A binder has to pay for the water it displaces. On this target, a bacterial response regulatory domain-containing protein, the site mixes greasy side chains with charged and polar ones across helices and loops. The problem is to bury the former without leaving the latter short of partners.

Target sequence: MHEKKRIDKMKEKILVVEDEWIIANDIKDSLADMGYRVTAIASSGEDALAKVEEEPPDLVLMDIVLKGEMTGIATAQAIRARRDIPVIFLTAYDNQYMVDQAKKIDSSGYLLKPFKDRELHIAIDMALHKKQQSGS

The starting binder is a nanobody (VHH): DVQLQASGGGSVQAGGSLRLSCVASQNIARIFQMGWYRQVPGSQRERVALIAGDLIKYAGSVEGRFTISRDNAKNSIYLQMNNLKPEDSAVYYCRAWTVGSYWGQGTQVTVSS

Nothing here comes from an assay: structures and binding outcomes alike are computed. Residues are numbered sequentially along each chain, not by an antibody scheme. Every substitution is in the binder, and each mutant is built from the best design so far, initially the starting nanobody, and compared with it.

## F32I+R95G

Will the target be bound less tightly after F32I+R95G?

Prediction: Yes, far less tightly. In CDR1, F32 rests against target I73 and Q101, while R95 in CDR3 forms a salt bridge with target E69. The mutant gives up both the ring and the charge, and the model cannot place it reliably. Either loss could be responsible.

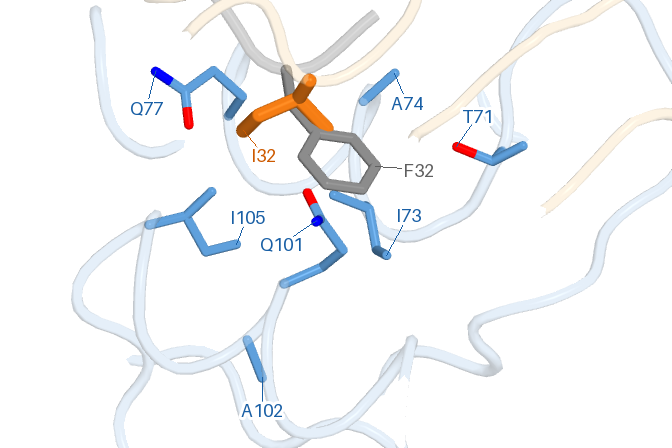
F32I near target I73, Q77 and Q101, with the old side chain gray, the new one orange and target residues blue. Each close-up shows one of several predicted models, with close polar atoms joined by dashes; the text follows the consensus of the predictions, so the two can differ.

## R30L+Q33T

If the best design so far acquires R30L+Q33T, which way does binding move?

Prediction: Sharply downward, with no dependable binding geometry. In CDR1, R30 makes a backbone hydrogen bond with target Q77, and Q33 hydrogen-bonds to target T71 and the backbone of E69 and T71. Threonine may be too short to maintain that network, though R30L could contribute.

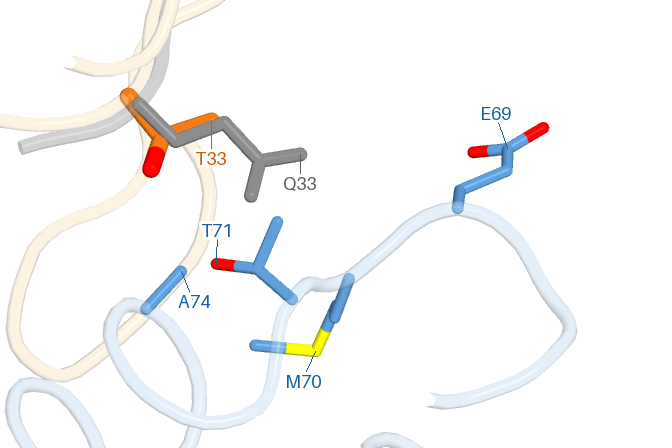
Q33T overlaid on the earlier pose, near target E69, T71 and A74.

## G53P+D54E+V99R

Would the G53P+D54E+V99R mutant bind less well?

Prediction: Yes, much less well. In CDR2, G53 grazes target Q101 and D54 hydrogen-bonds to it; in CDR3, V99 lies against target A81 and R82. Proline could constrain the loop, or arginine could repel target R82, but the mutant's placement is too uncertain to tell.

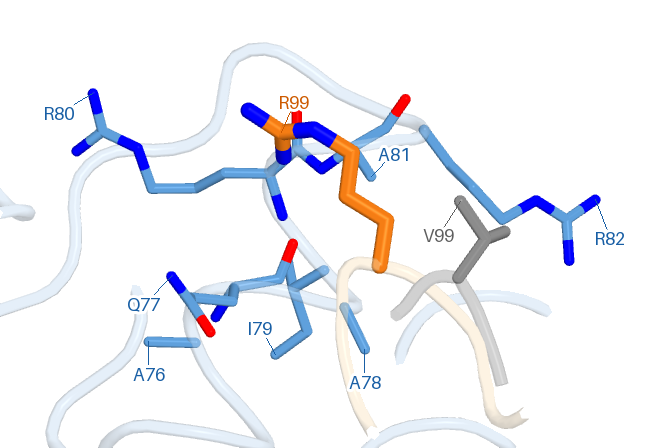
V99R overlaid on the earlier pose, near target A78, A81 and R82.

## F32L+G53I+D54T

Is F32L+G53I+D54T worth synthesizing for tighter binding?

Prediction: No, it probably binds far worse. All three original residues touch target Q101, G53 only just. Removing a ring, adding bulk and shortening a polar side chain's reach may disrupt that shared patch, and no convincing complex emerges.

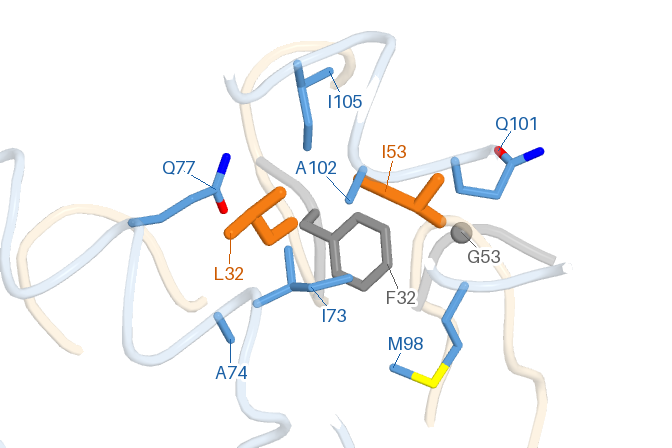
F32L and G53I overlaid on the earlier pose, near target I73, Q77 and Q101.

## G53N

Does G53N strengthen or weaken the complex?

Prediction: It weakens it, and the docking becomes uncertain. Glycine's faint contact with target Q101 does not explain why. Asparagine may fit poorly in CDR2 as the loop sits in this particular design.

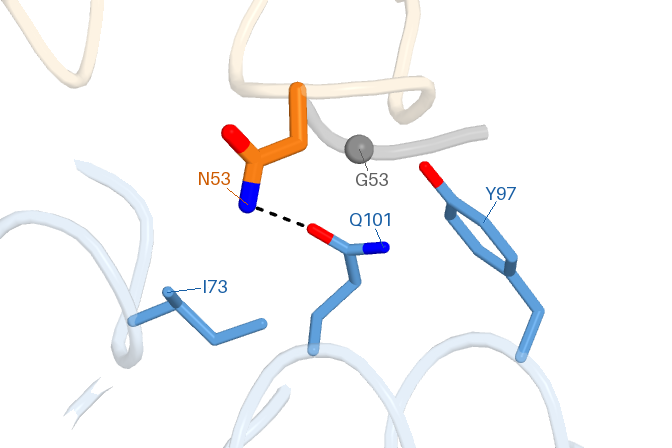
G53N near target I73, Y97 and Q101.

## F32Y+R95Y

Would the binder do better or worse after F32Y+R95Y?

Prediction: Much worse, with no settled pose. Tyrosine keeps the ring at position 32 but brings a hydroxyl near hydrophobic target I73, and at position 95 it cannot form the salt bridge with target E69. As with F32I+R95G, the two effects are inseparable.

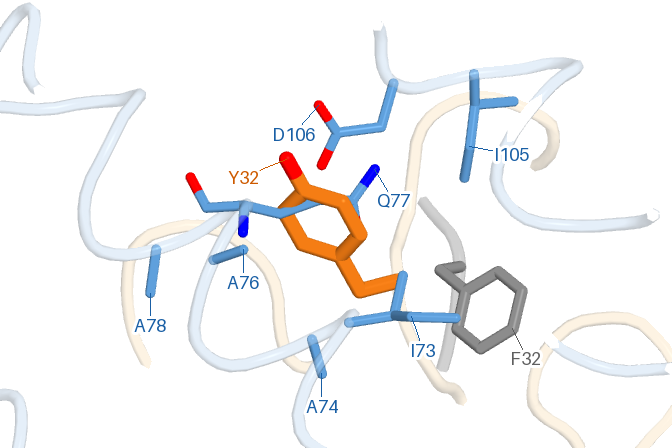
F32Y overlaid on the earlier pose, near target I73, A74 and Q77.

## D54M+L55V

Will the grip on the target loosen after D54M+L55V?

Prediction: Yes, it loosens. Methionine is a poor replacement for D54's hydrogen bond to target Q101, and valine may fall short of target Y97, which L55 contacts. Both are guesses, since the mutant has no trustworthy pose.

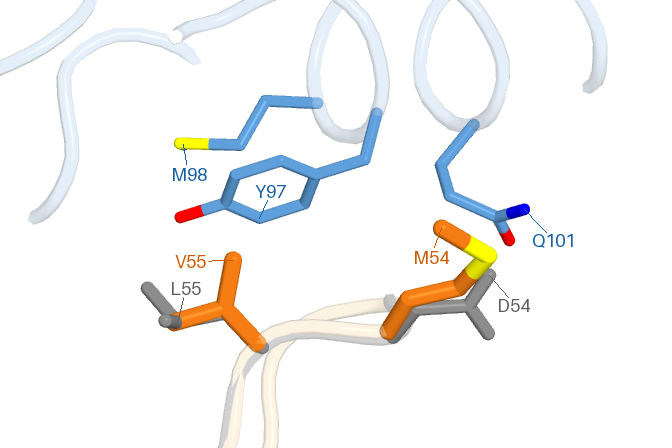
D54M and L55V overlaid on the earlier pose, near target Y97, M98 and Q101.

## A29S+D54E

Suppose the best design so far gains A29S+D54E: where does binding go?

Prediction: Downward, most likely, and the binder's position is unclear. A29 in CDR1 has no lasting target contact, so suspicion falls on D54E. Glutamate keeps the charge, but its extra carbon may misalign the bond to target Q101. A29S is not ruled out.

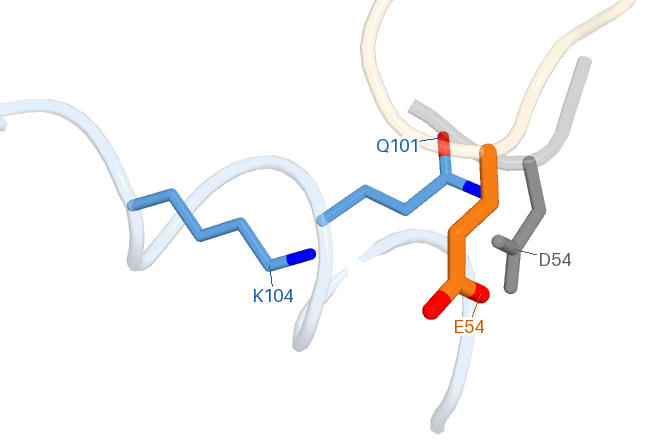
D54E near target Q101 and K104.

## T98P

Would the T98P mutant bind less well than the best design so far?

Prediction: Yes, less well, and without a clear pose. T98 only brushes target A78. Proline removes a backbone NH and restricts the chain, so the cost may lie in the shape of CDR3.

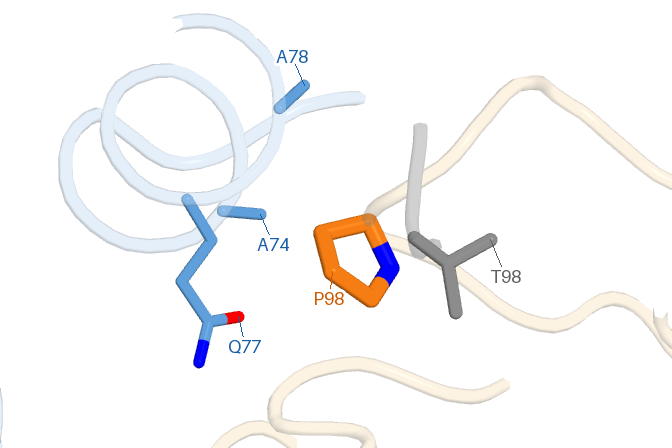
T98P near target A74, Q77 and A78.

## G53N+L55R+T98S

Is G53N+L55R+T98S worth making if the goal is affinity?

Prediction: No, binding looks far weaker, and the model settles on no arrangement. G53N is already unfavorable alone in this background. L55R puts a charge where leucine meets target Y97, and T98S trims a marginal contact with target A78; either may add to the loss.

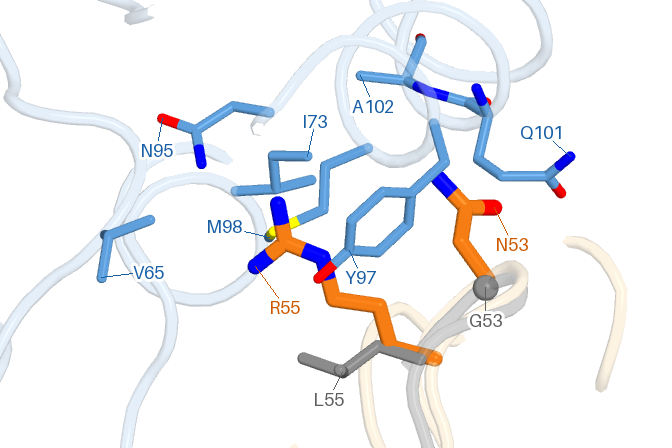
L55R and G53N overlaid on the earlier pose, near target Y97, M98 and Q101.

## V99W

Does V99W make the complex stronger or weaker?

Prediction: Stronger. Valine touches only target A81 and R82, whereas tryptophan spreads across target L49, V52, A78, I79 and R82. Its broad ring system seems to fill a largely hydrophobic pocket between helices. Binder D54 and L55 also gain backbone hydrogen bonds with target Y97. V99W is carried forward.

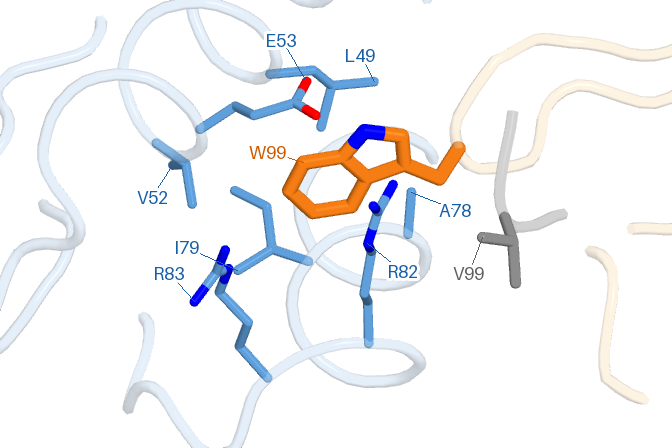
V99W among target L49, V52, A78, I79 and R82.

## I28L

Would binding be better or worse after I28L?

Prediction: Better, although neither side chain makes steady target contact. Binder F32 shifts from target I73 onto Q77, A78 and A81, while the backbone hydrogen bonds from binder R30 and F32 to target Q77 disappear. Leucine may reshape CDR1 so that the ring seats better. I28L is kept.

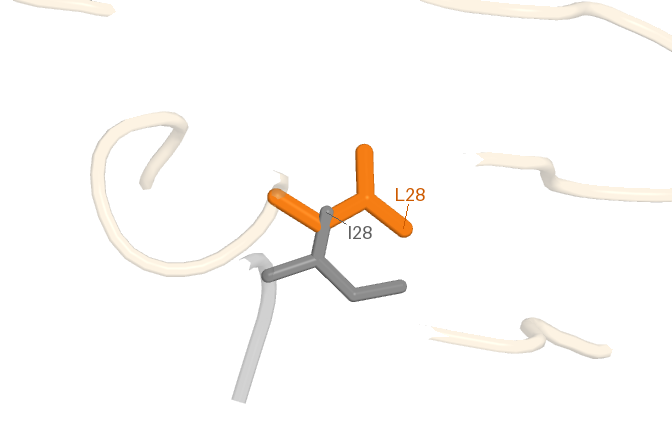
I28L, with no target residue close enough to draw.

## G53N+K57M+W97Y

Will the target be held less tightly after G53N+K57M+W97Y?

Prediction: No, more tightly. Binder Y97 retains tryptophan's contacts with target E69 and M70 and adds a hydrogen bond to target E46. N53 reaches target I105, while position 57 stays out of contact. Elsewhere, binder R47 hydrogen-bonds to the target's E69 backbone, and binder L50 meets target T71.

All three are kept, with no way to divide the credit. G53N hurts the starting design, so its effect may depend on its surroundings.

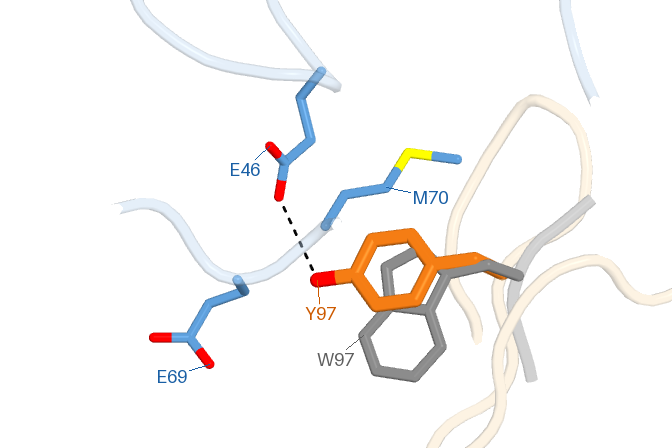
W97Y near target E46, E69 and M70.

## R30S

If R30S is added, in which direction does binding move?

Prediction: Probably nowhere. R30 has already lost its bond to target Q77, and serine makes no steady contact either, which likely explains the indifference. R30 stays.

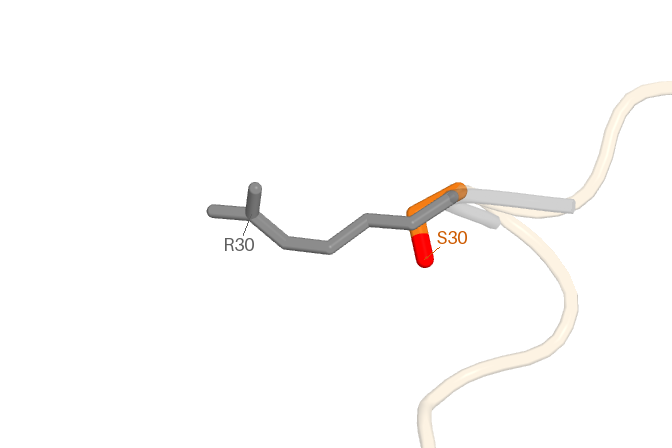
R30S, with no target residue near enough to show.

## A29D

Would the A29D mutant be a poorer binder?

Prediction: No, it binds about as well. Neither residue engages the target consistently, so the new charge presumably sits in water. A29 stays.

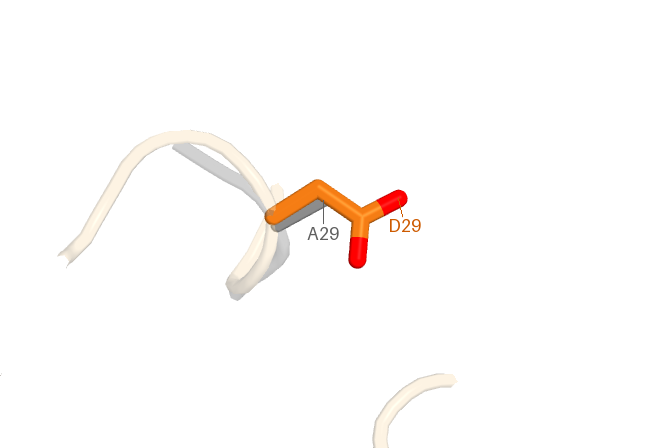
A29D, with no target residue within drawing range.

## Y97F+G100R

Is Y97F+G100R worth synthesizing for a tighter complex?

Prediction: Yes, it likely binds better. Binder F97 gives up contact with target E46, hydrogen bond included, but stays against target E69 and M70. That bond is evidently dispensable here. Position 100 in CDR3 makes no steady contact before or after, so the contacts leave the gain unexplained. Both substitutions are carried forward.

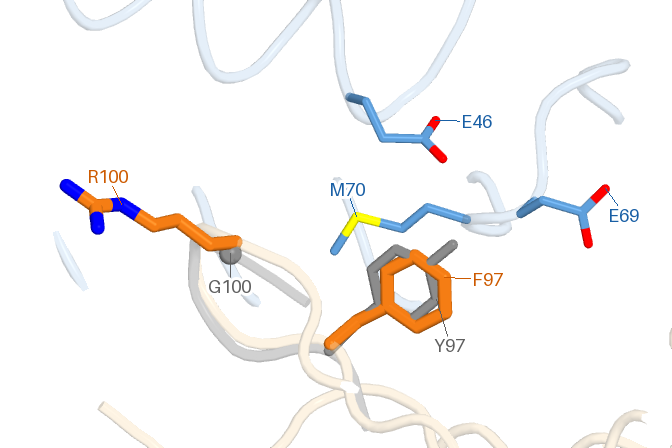
Y97F and G100R, shown with target E46, E69 and M70.

## W99Y

Does W99Y strengthen or weaken the complex?

Prediction: It weakens it greatly, leaving no reliable pose. W99 now spans target L49, V52, E53, A78, I79 and R82. Tyrosine covers less surface and may push a hydroxyl into greasy surroundings, so an aromatic ring alone seems insufficient. W99 stays.

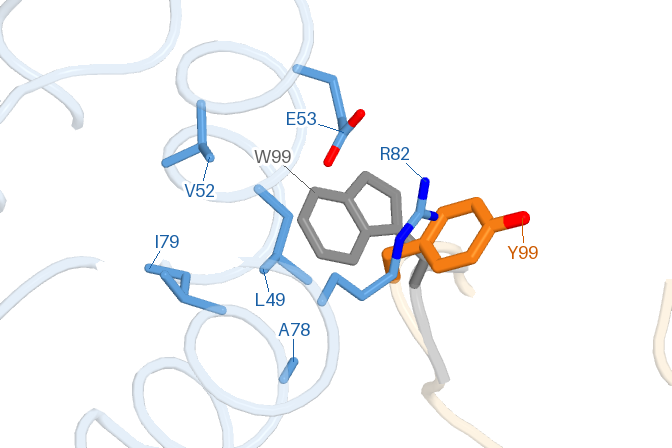
W99Y near target L49, V52, E53, A78, I79 and R82.

## What this target wants

The best design overall carries I28L+G53N+K57M+W97F+V99W+G100R relative to the start. It is predicted to bind far better, with a confidently modelled interface.

Final sequence: DVQLQASGGGSVQAGGSLRLSCVASQNLARIFQMGWYRQVPGSQRERVALIANDLIMYAGSVEGRFTISRDNAKNSIYLQMNNLKPEDSAVYYCRAFTWRSYWGQGTQVTVSS

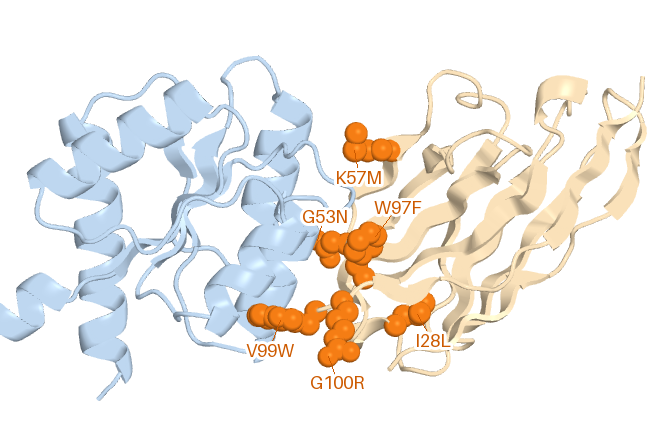
The final complex, with the target pale blue, the binder pale orange and side chains that differ from the start as orange spheres.

The predictions favor large hydrophobic side chains at a few binder positions. The clearest is tryptophan at 99, against target L49, V52, A78 and I79. F32 lies along the target helix from A74 to A81, apparently helped by leucine at 28. An aromatic ring at 97 covers target E69 and M70, and L55 meets target Y97, M98 and Q101.

Polar partners complete the modelled interface. Binder Q33, Y37 and R47 hydrogen-bond to the target loop around E69 and T71, with R47 now supplying the salt bridge to E69. Binder D54 pairs with target K104, while L55 and I56 make backbone hydrogen bonds to the same target helix.

The predictions argue against valine or tyrosine in place of W99, and against proline at 98. Replacing F32, Q33, D54, L55 or R95 also looks risky, though each is changed only alongside other substitutions. Positions 29 and 30 tolerate aspartate and serine in the improved design, while asparagine at 53 needs to be judged in context.